The surface this antibody Fv covers on the bacterial DUF2188 domain-containing protein is one face of a helix plus the neighbouring loops and strands, with many acidic side chains and a few hydrophobic ones. Nothing here is measured experimentally: both structures and binding effects are computational predictions.

Target: MSLDKYHLSKKGENWQLKKEGNQRATETFEGTKSDAIKESSAHLKKGEGASLRIHKTDGKIQEERTYPRSKDPKSSKG

Starting Fv: VH: QVQLVESGPALVKPTQTLTLTCSFSGFSMSRELVMLSWIRQPPGKALEWLALIYWNDDKYYSSSLKTRLTISKDTSKSQVVLTMTNMDPVDTATYYCARARKVIGTNSYILYLWGRGTLVTVSS VL: QPVLTQPPSASGTPGQRVTISCSGSSSNIGRNYVSWYQQVPGTAPKLLIYGDSLRHSGVPDRFSGSKSATSASLAISGLQSEDEADYYCAALDSTSPRELVFGGGTKLTVL

Predicted complex (target, then binder):
């Protein structure tokens, strides 16, 4: 199974988390880049597996992280 | 820099209406998609959430106090205003405004920047 | 009266580990993320932990949070004198839109 691919990029004053192939952002939030990375990572770690491509403010890809499918069946909601 | 300053302190008589203003600087609510909240704390007691206002003017209130509360914003003055009717001595507290934001992947918000608070005393 | 239940006090000596519990219900902690606030006497609260276990910017890693079912816990390892403060847990309560509920607070004393 291929992993869902997400992009974290700056939009205006805010950051957006967007699934590749979607035209709308999955999440848009106010906060620092560090907060955006930390929270996106925590969000995607709980899912069915994903990769996260983190963009610089100029739009170029800074790094990519991969999150395998969560193995904890006890709670999928927080 | 980002700042929040509550008006006051205030001395209010029972039954009067309290009006508190949170003056903010260093950010734009609409440009940054910011929320502001009011929280109070009676002396020596716990924090109690009162209200929340979104940049798009959505408003939410404490279920126990909603009939007494009105929150509004005036973006031209960089202010958020809380009005609380029919004040009683039990409403004596420090009132805080706080900047709030949504946490990605959740329905939750956090109060990540607080004003210094303002004391409101209700006595006859 | 606070919706979330915390012990009213806790204490420890420098270097020890202290935990502070927060007990709620299925409508709050059971379905919503927990945050923790620190309040040094005479000052405004400040955010420590959110999303159950994420540290706010600038918070030392000796502070940690966890959640199980309808209870949450704040742990402070390597206790220091400046950790003496009141600690509040918070979570949304889904019985009302956007309603944030707090614990009663725990006064932490560093001996």
């Amino acid at each position: 199974m291929s992993l869902d691919k997400y992009h974290l990029s700056k939009k205006g004053e805010n950051w957006q988390l967007k699934k590749e192939g979607n035209q709308r952002a999955t999440e848009t939030f106010e906060g620092t880049k560090s907060d955006a990375i930390k929270e996106s990572s925590a969000h995607l770690k709980k899912g069915e597996g994903a990769s996260l491509r983190i963009h610089k403010t100029d739009g170029k890809i800074q790094e990519e992280r991969t999150y395998p499918r969560s193995k904890d069946p006890k709670s999928s909601k927080g | 820099q980002v700042q929040l300053v509550e008006s006051g302190p205030a001395l209010v008589k029972p039954t009067q209406t309290l009006t508190l203003t949170c003056s903010f600087s260093g950010f734009s609510m609409s440009r940054e998609l910011v929320m502001l909240s009011w929280i109070r704390q009676p002396p020596g007691k716990a924090l109690e959430w009162l209200a929340l206002i979104y940049w798009n003017d959505d408003k939410y209130y404490s279920s126990s106090l909603k009939t007494r509360l009105t929150i509004s914003k005036d973006t031209s003055k960089s202010q958020v205003v809380l009005t609380m009717t029919n004040m009683d001595p039990v409403d004596t507290a420090t009132y805080y405004c706080a900047r709030a934001r949504k946490v990605i992947g959740t329905n939750s918000y956090i109060l990540y920047l607080w004003g210094r608070g303002t004391l409101v005393t209700v006595s006859s | 009266q606070p919706v979330l239940t915390q012990p009213p006090s806790a204490s420890g000596t420098p270097g020890q580990r202290v935990t502070i519990s927060c007990s709620g219900s299925s409508s709050n902690i059971g379905r919503n993320y927990v945050s923790w606030y620190q309040q040094v006497p005479g000052t405004a609260p400040k955010l420590l932990i959110y999303g159950d276990s994420l540290r706010h910017s600038g918070v030392p890693d000796r502070f940690s949070g966890s959640k199980s079912a309808t209870s949450a816990s704040l742990a402070i390892s390597g206790l220091q004198s400046e950790d003496e403060a009141d600690y509040y847990c918070a979570a949304l309560d889904s019985t009302s839109p956007r309603e944030l509920v707090f614990g009663g607070g725990t006064k932490l004393t560093v001996l």

H: and L: mark the binder's heavy and light chains, and unprefixed residues are the target's. Numbering is sequential along each chain. Each design builds on the current lead, initially the starting Fv.

We begin with H:Y112H and L:S57V. The CDR-H3 tyrosine hydrogen-bonds to E30, while the CDR-L2 serine has no steady contact. The predicted consequence is weakened binding. No reliable pose emerges. The shorter histidine may fall short of E30, though either swap could be responsible.

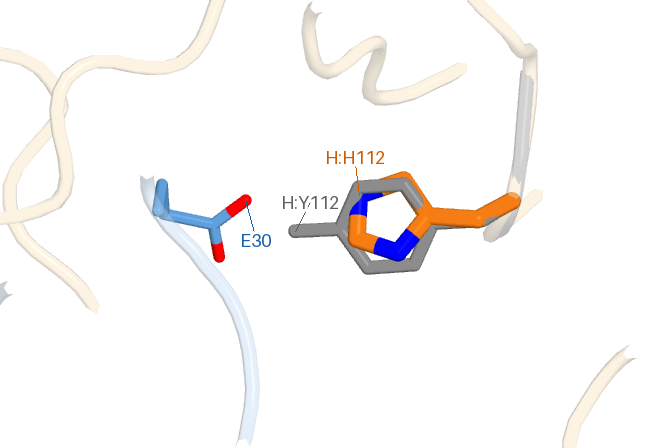
H:Y112H overlaid on the earlier pose near E30, with the old side chain gray, the new one orange and target residues blue. Dashes in these pictures mark polar contacts in a single prediction; the discussion ignores those that don't recur across predictions.

Next, H:R101F comes with L:R31K. H:R101 in CDR-H3 rests against E30 and salt-bridges D35 and E39; L:R31 in CDR-L1 has no regular partner. The pair is expected to lower affinity sharply. The model cannot place the antibody confidently, plausibly because phenylalanine offers no charge to those carboxylates.

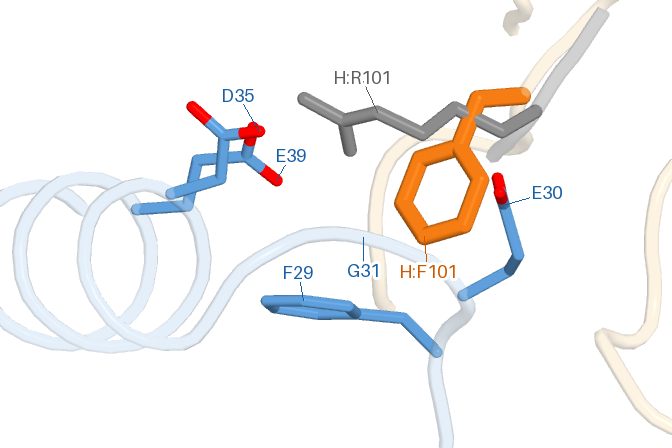
H:R101F overlaid on the earlier pose, with F29, E30, G31, D35 and E39.

H:K102R and H:I104F both alter CDR-H3. The lysine salt-bridges E27, and the isoleucine contacts L17, E27, F29 and E39, with a backbone hydrogen bond to E39. If the binder takes on both, its predicted engagement is about preserved, and the lead stays. The arginine only grazes T28 and the H:Y112 bond to E30 disappears, but H:F104 lies against E39 and A42. It keeps the backbone bond, which may help explain the tolerance.

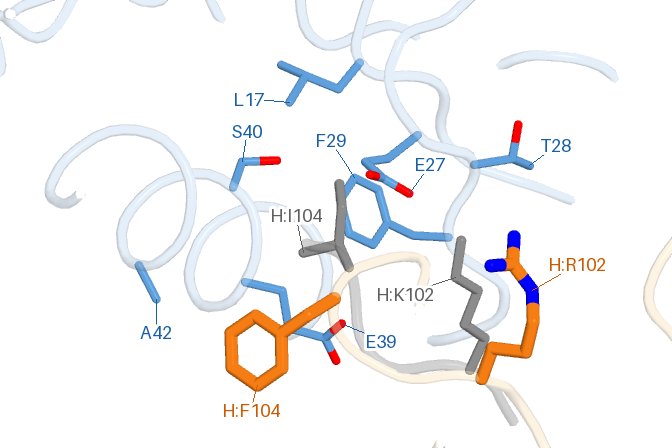
H:I104F and H:K102R among L17, E27, T28, F29, E39 and A42.

H:V103F changes a CDR-H3 valine resting on E39, and H:I104L changes the isoleucine beside it. By the model's reckoning, this variant binds about as well as the current lead, which stays. The pose shifts, H:F103 only brushes E39, and the salt bridges from H:R99 to E30 and H:K102 to E27 go. H:L104 retains its packing and backbone bond with E39, and H:R101 picks up G31, perhaps compensating.

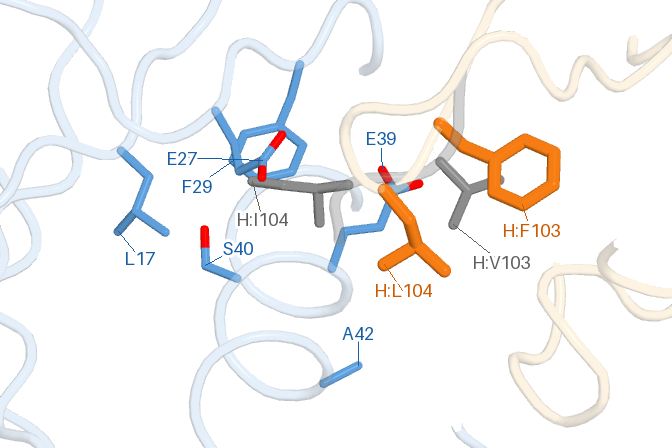
H:I104L and H:V103F among L17, E27, F29, E39 and A42.

H:R101Y replaces the arginine bridging D35 and E39, while L:Y33Q replaces a CDR-L1 tyrosine hydrogen-bonded to K46. In short, the prediction is much worse. There is no dependable pose. A hydroxyl is probably a poor substitute for arginine's charge, although the light-chain swap may contribute.

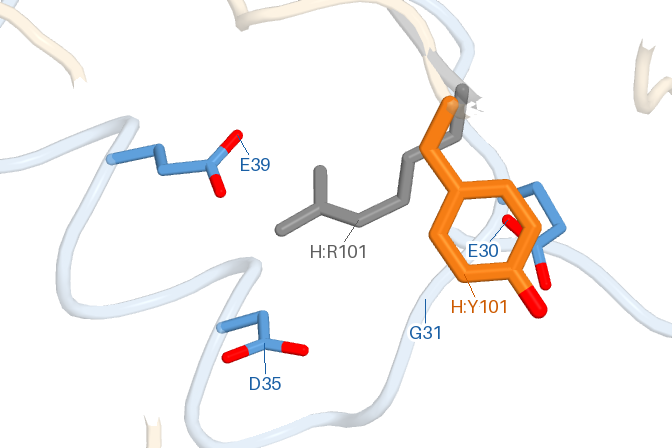
H:R101Y overlaid on the earlier pose, with E30, G31, D35 and E39.

Now take H:G105E with L:L54F. The CDR-H3 glycine skims E27 and H43, and the CDR-L2 leucine sits against K38, E39 and A42 on the helix. Assessed computationally, the design badly underperforms the current lead. It finds no convincing placement. Glutamate could be repelled by E27 or strain the loop, or the ring could crowd the helix.

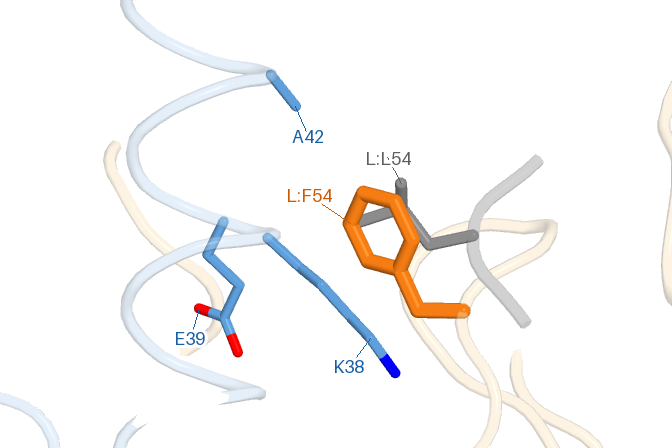
L:L54F beside K38, E39 and A42.

The same L:L54F swap on the helix is then paired with L:R55V, at a neighbour whose backbone hydrogen-bonds to K38. The computed consequence is roughly preserved binding, so the lead is unchanged. The ring contacts K38 and E39, and valine keeps the bond, as a backbone interaction allows. Since phenylalanine can fit here, H:G105E looks the likelier culprit in the previous design.

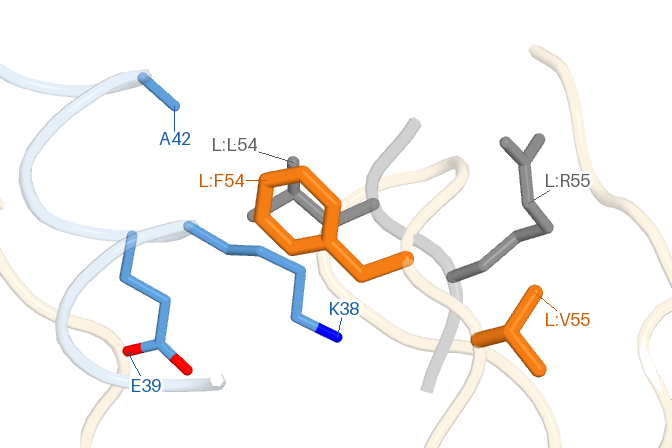
L:L54F and L:R55V beside K38, E39 and A42.

H:Y54D in CDR-H2 and H:T106S in CDR-H3 replace residues with no steady target contact. Together they are expected to raise affinity, and both enter the current lead. The aspartate stays out of contact and the serine just reaches E27. Elsewhere, H:L33 gains T28 and F29, H:R101 gains F29, H:I104 loses L17, and H:E32 no longer sits close to the like-charged E30. The benefit may come indirectly, through loop seating.

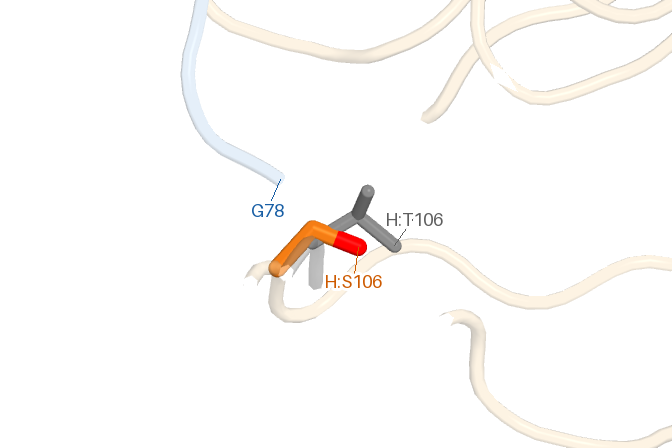
H:T106S, with the target's G78.

H:R31Y changes a CDR-H1 arginine hydrogen-bonded to N14, and H:V103F again changes the valine on E39. With both, predicted engagement is severely impaired. The model settles on no trustworthy pose. H:V103F was tolerated in another pairing, so suspicion leans toward losing the arginine.

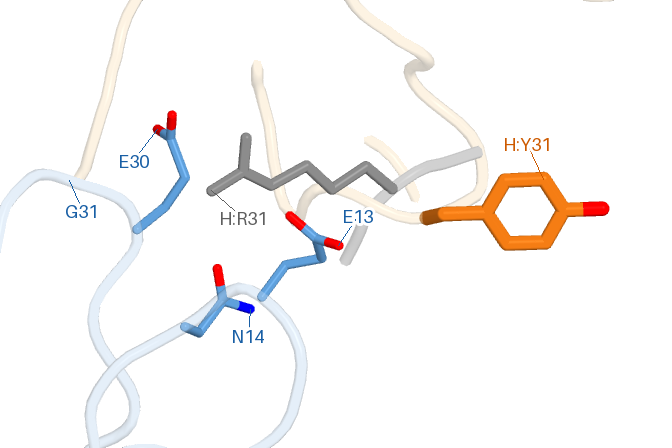
H:R31Y overlaid on the earlier pose, with E13, N14, E30 and G31.

H:L33G removes a CDR-H1 side chain lying against T28, F29 and E30, while L:R98Y changes a CDR-L3 residue without steady contact. The model reckons this a stronger binder, and both swaps carry forward. Glycine only grazes E30 and the tyrosine finds no partner. However, H:E32 gains a backbone hydrogen bond to N14, H:K102 meets F29, and H:I104 regains L17, while H:R101 leaves F29 and H:G105 loses a backbone bond to E27. Less bulk may let the loops settle better, though the swaps cannot be separated.

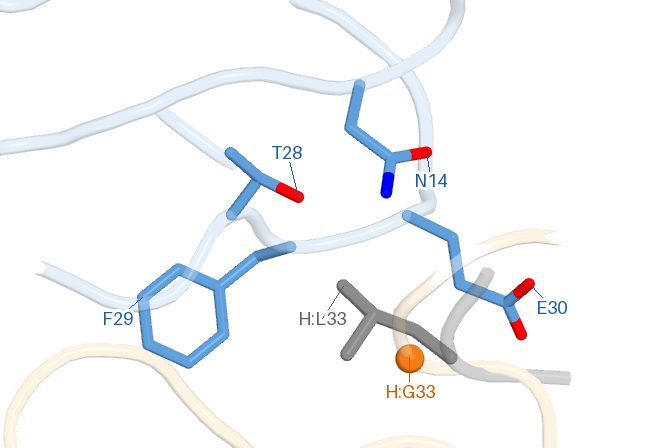
H:L33G near N14, T28, F29 and E30.

H:G33R replaces that glycine at the edge of E30, and L:L54I replaces the leucine on K38, E39 and A42. I'd sum up the prediction as far worse. No credible pose remains. Arginine may be too large despite the nearby acid, or isoleucine's branching may fit the helix poorly.

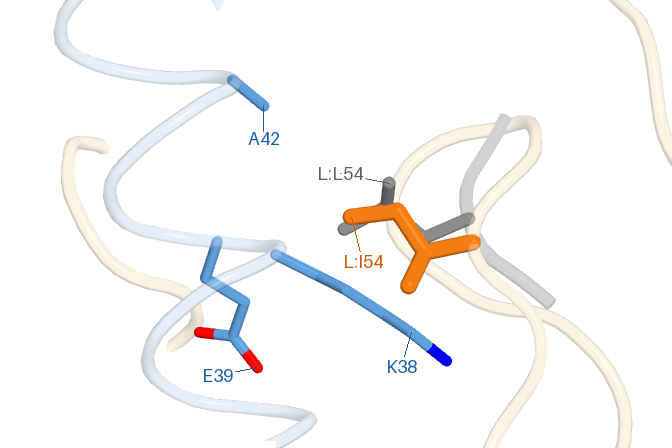
L:L54I beside K38, E39 and A42.

Then come H:R31T and L:G30E. The arginine now packs against E13, salt-bridges it, and hydrogen-bonds to its backbone and to N14; the CDR-L1 glycine skims S76. On assessment, predicted binding falls well below the current lead's. Threonine merely brushes N14 and the glutamate has no steady contact. Despite new light-chain hydrogen bonds to K46 and D35, the H:R101 bridge to D35 and H:K102 bridge to E27 vanish. Threonine probably lacks the reach and charge to hold E13.

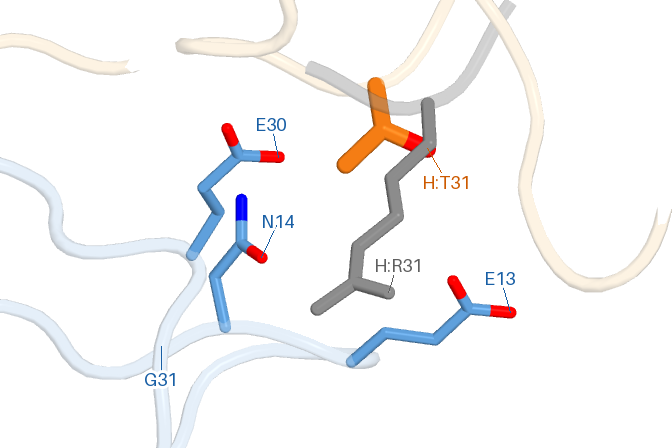
H:R31T near E13, N14, E30 and G31.

H:V103F, at the valine on E39, is now combined with L:Y33N, whose tyrosine currently rests on G78. The predicted consequence is strengthened binding, and both swaps join the current lead. Phenylalanine lies against E39, the asparagine has no steady contact, and a salt bridge from L:D52 to K46 is lost. These contacts don't explain the gain, and H:V103F's mixed history argues against crediting it alone.

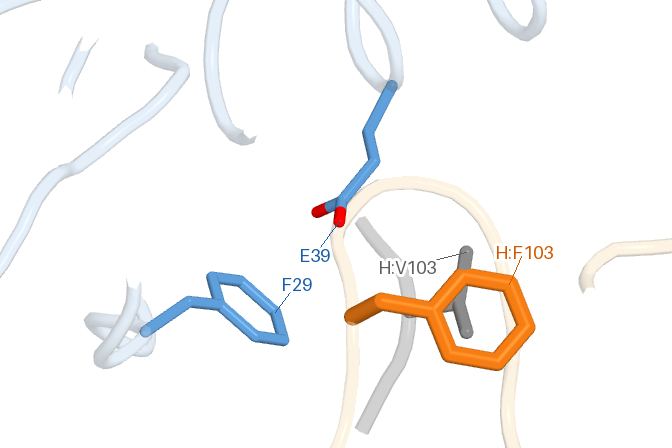
H:V103F beside F29 and E39.

H:G33P changes the glycine grazing E30, and H:I104K changes the isoleucine, now nestled against L17, F29, A36 and E39 with its backbone bond to E39. The pair is expected to lower affinity greatly. The placement becomes uncertain. Lysine would bring charge into a largely hydrophobic patch, and proline may distort CDR-H1.

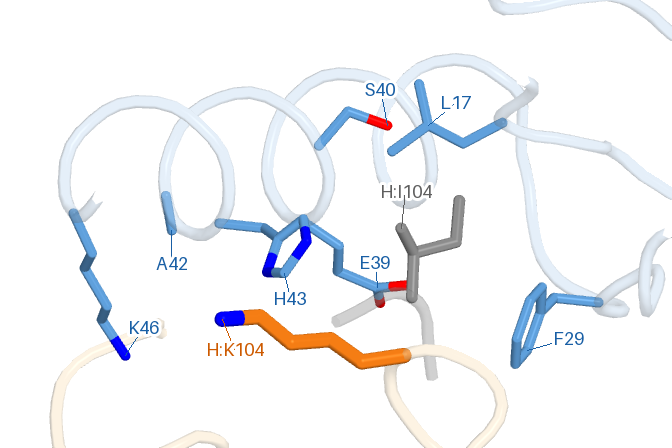
H:I104K overlaid on the earlier pose, with L17, F29, E39, A42 and H43.

H:R31E replaces the arginine holding E13 and N14. It comes with L:Y50R, at a framework tyrosine that lies on K38 and E39 and hydrogen-bonds to E39. If the binder takes these on, modelled engagement is heavily impaired. No firm pose results. Each swap could introduce repulsion: glutamate against E13, arginine against K38.

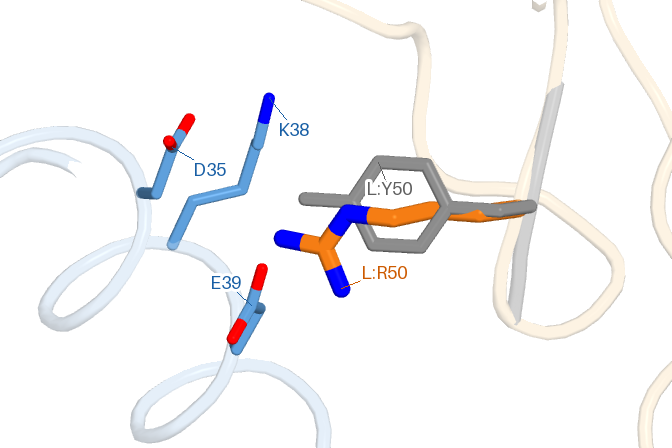
L:Y50R overlaid on the earlier pose, with D35, K38 and E39.

H:I104L revisits the isoleucine on L17, F29, A36 and E39, while L:Y50F removes the hydroxyl from the tyrosine bonded to E39. By the model's reckoning, this is a much weaker binder. It has no reliable pose. Leucine was tolerated earlier, which points toward the missing hydroxyl, though the surrounding sequence has changed since.

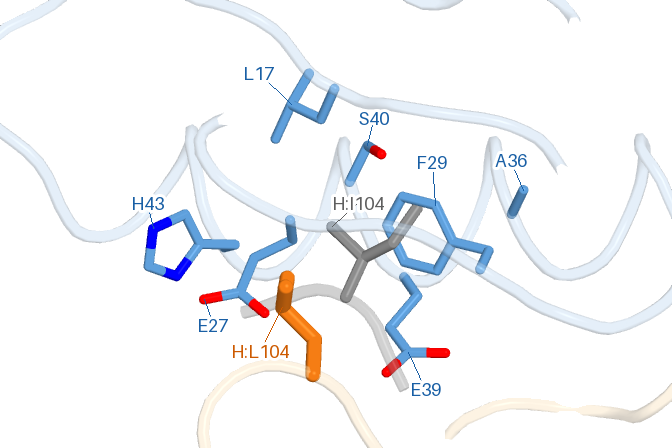
H:I104L among L17, E27, F29, A36 and E39.

H:R101N replaces the arginine that bridges D35 and E39, packs against E30 and now bonds to its backbone. L:R55Y changes the residue whose backbone binds K38. The computed verdict, in brief, is far worse. The model again cannot place the binder. Position L:55 accepted valine earlier, so the short, neutral asparagine is the likelier cause.

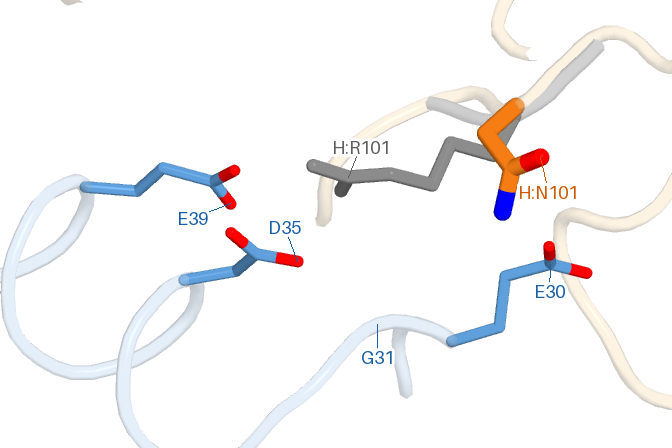
H:R101N overlaid on the earlier pose, with E30, G31, D35 and E39.

The best design overall carries H:L33G, H:Y54D, H:V103F, H:T106S, L:Y33N and L:R98Y. It has a confidently modelled interface and is predicted to bind far better than the start.

Final Fv: VH: QVQLVESGPALVKPTQTLTLTCSFSGFSMSREGVMLSWIRQPPGKALEWLALIDWNDDKYYSSSLKTRLTISKDTSKSQVVLTMTNMDPVDTATYYCARARKFIGSNSYILYLWGRGTLVTVSS VL: QPVLTQPPSASGTPGQRVTISCSGSSSNIGRNNVSWYQQVPGTAPKLLIYGDSLRHSGVPDRFSGSKSATSASLAISGLQSEDEADYYCAALDSTSPYELVFGGGTKLTVL

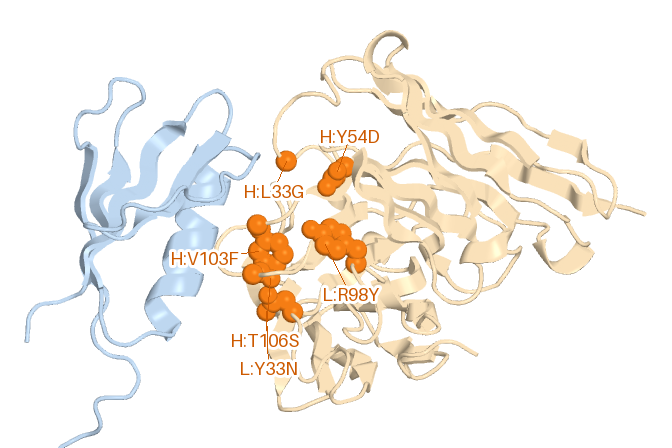
The final complex, with the target pale blue, the binder pale orange and side chains that differ from the start as orange spheres.

Because the swaps all come in pairs, lessons about single positions are inferences. The predictions favor long, positive side chains facing the target's acids, above all H:R101 at D35 and E39 and H:R31 at E13. Every design replacing either fares far worse. H:R99 at E30 and H:K102 at E27 add salt bridges that appear more dispensable.

They also favor tyrosine hydroxyls at H:112 for E30 and L:50 for E39, and hydrophobic side chains along the helix: phenylalanine at H:103, isoleucine at H:104 reaching L17, F29 and A36, and leucine at L:54, where phenylalanine can also fit. H:104 and L:55 supply backbone bonds to E39 and K38 that survive some side-chain changes. Glycine suits H:33.

The predictions argue against acids at H:31 or H:105, positive charge at H:104 or L:50, and arginine or proline at H:33. The predicted gains all leave the central arginines in place and adjust the residues around them.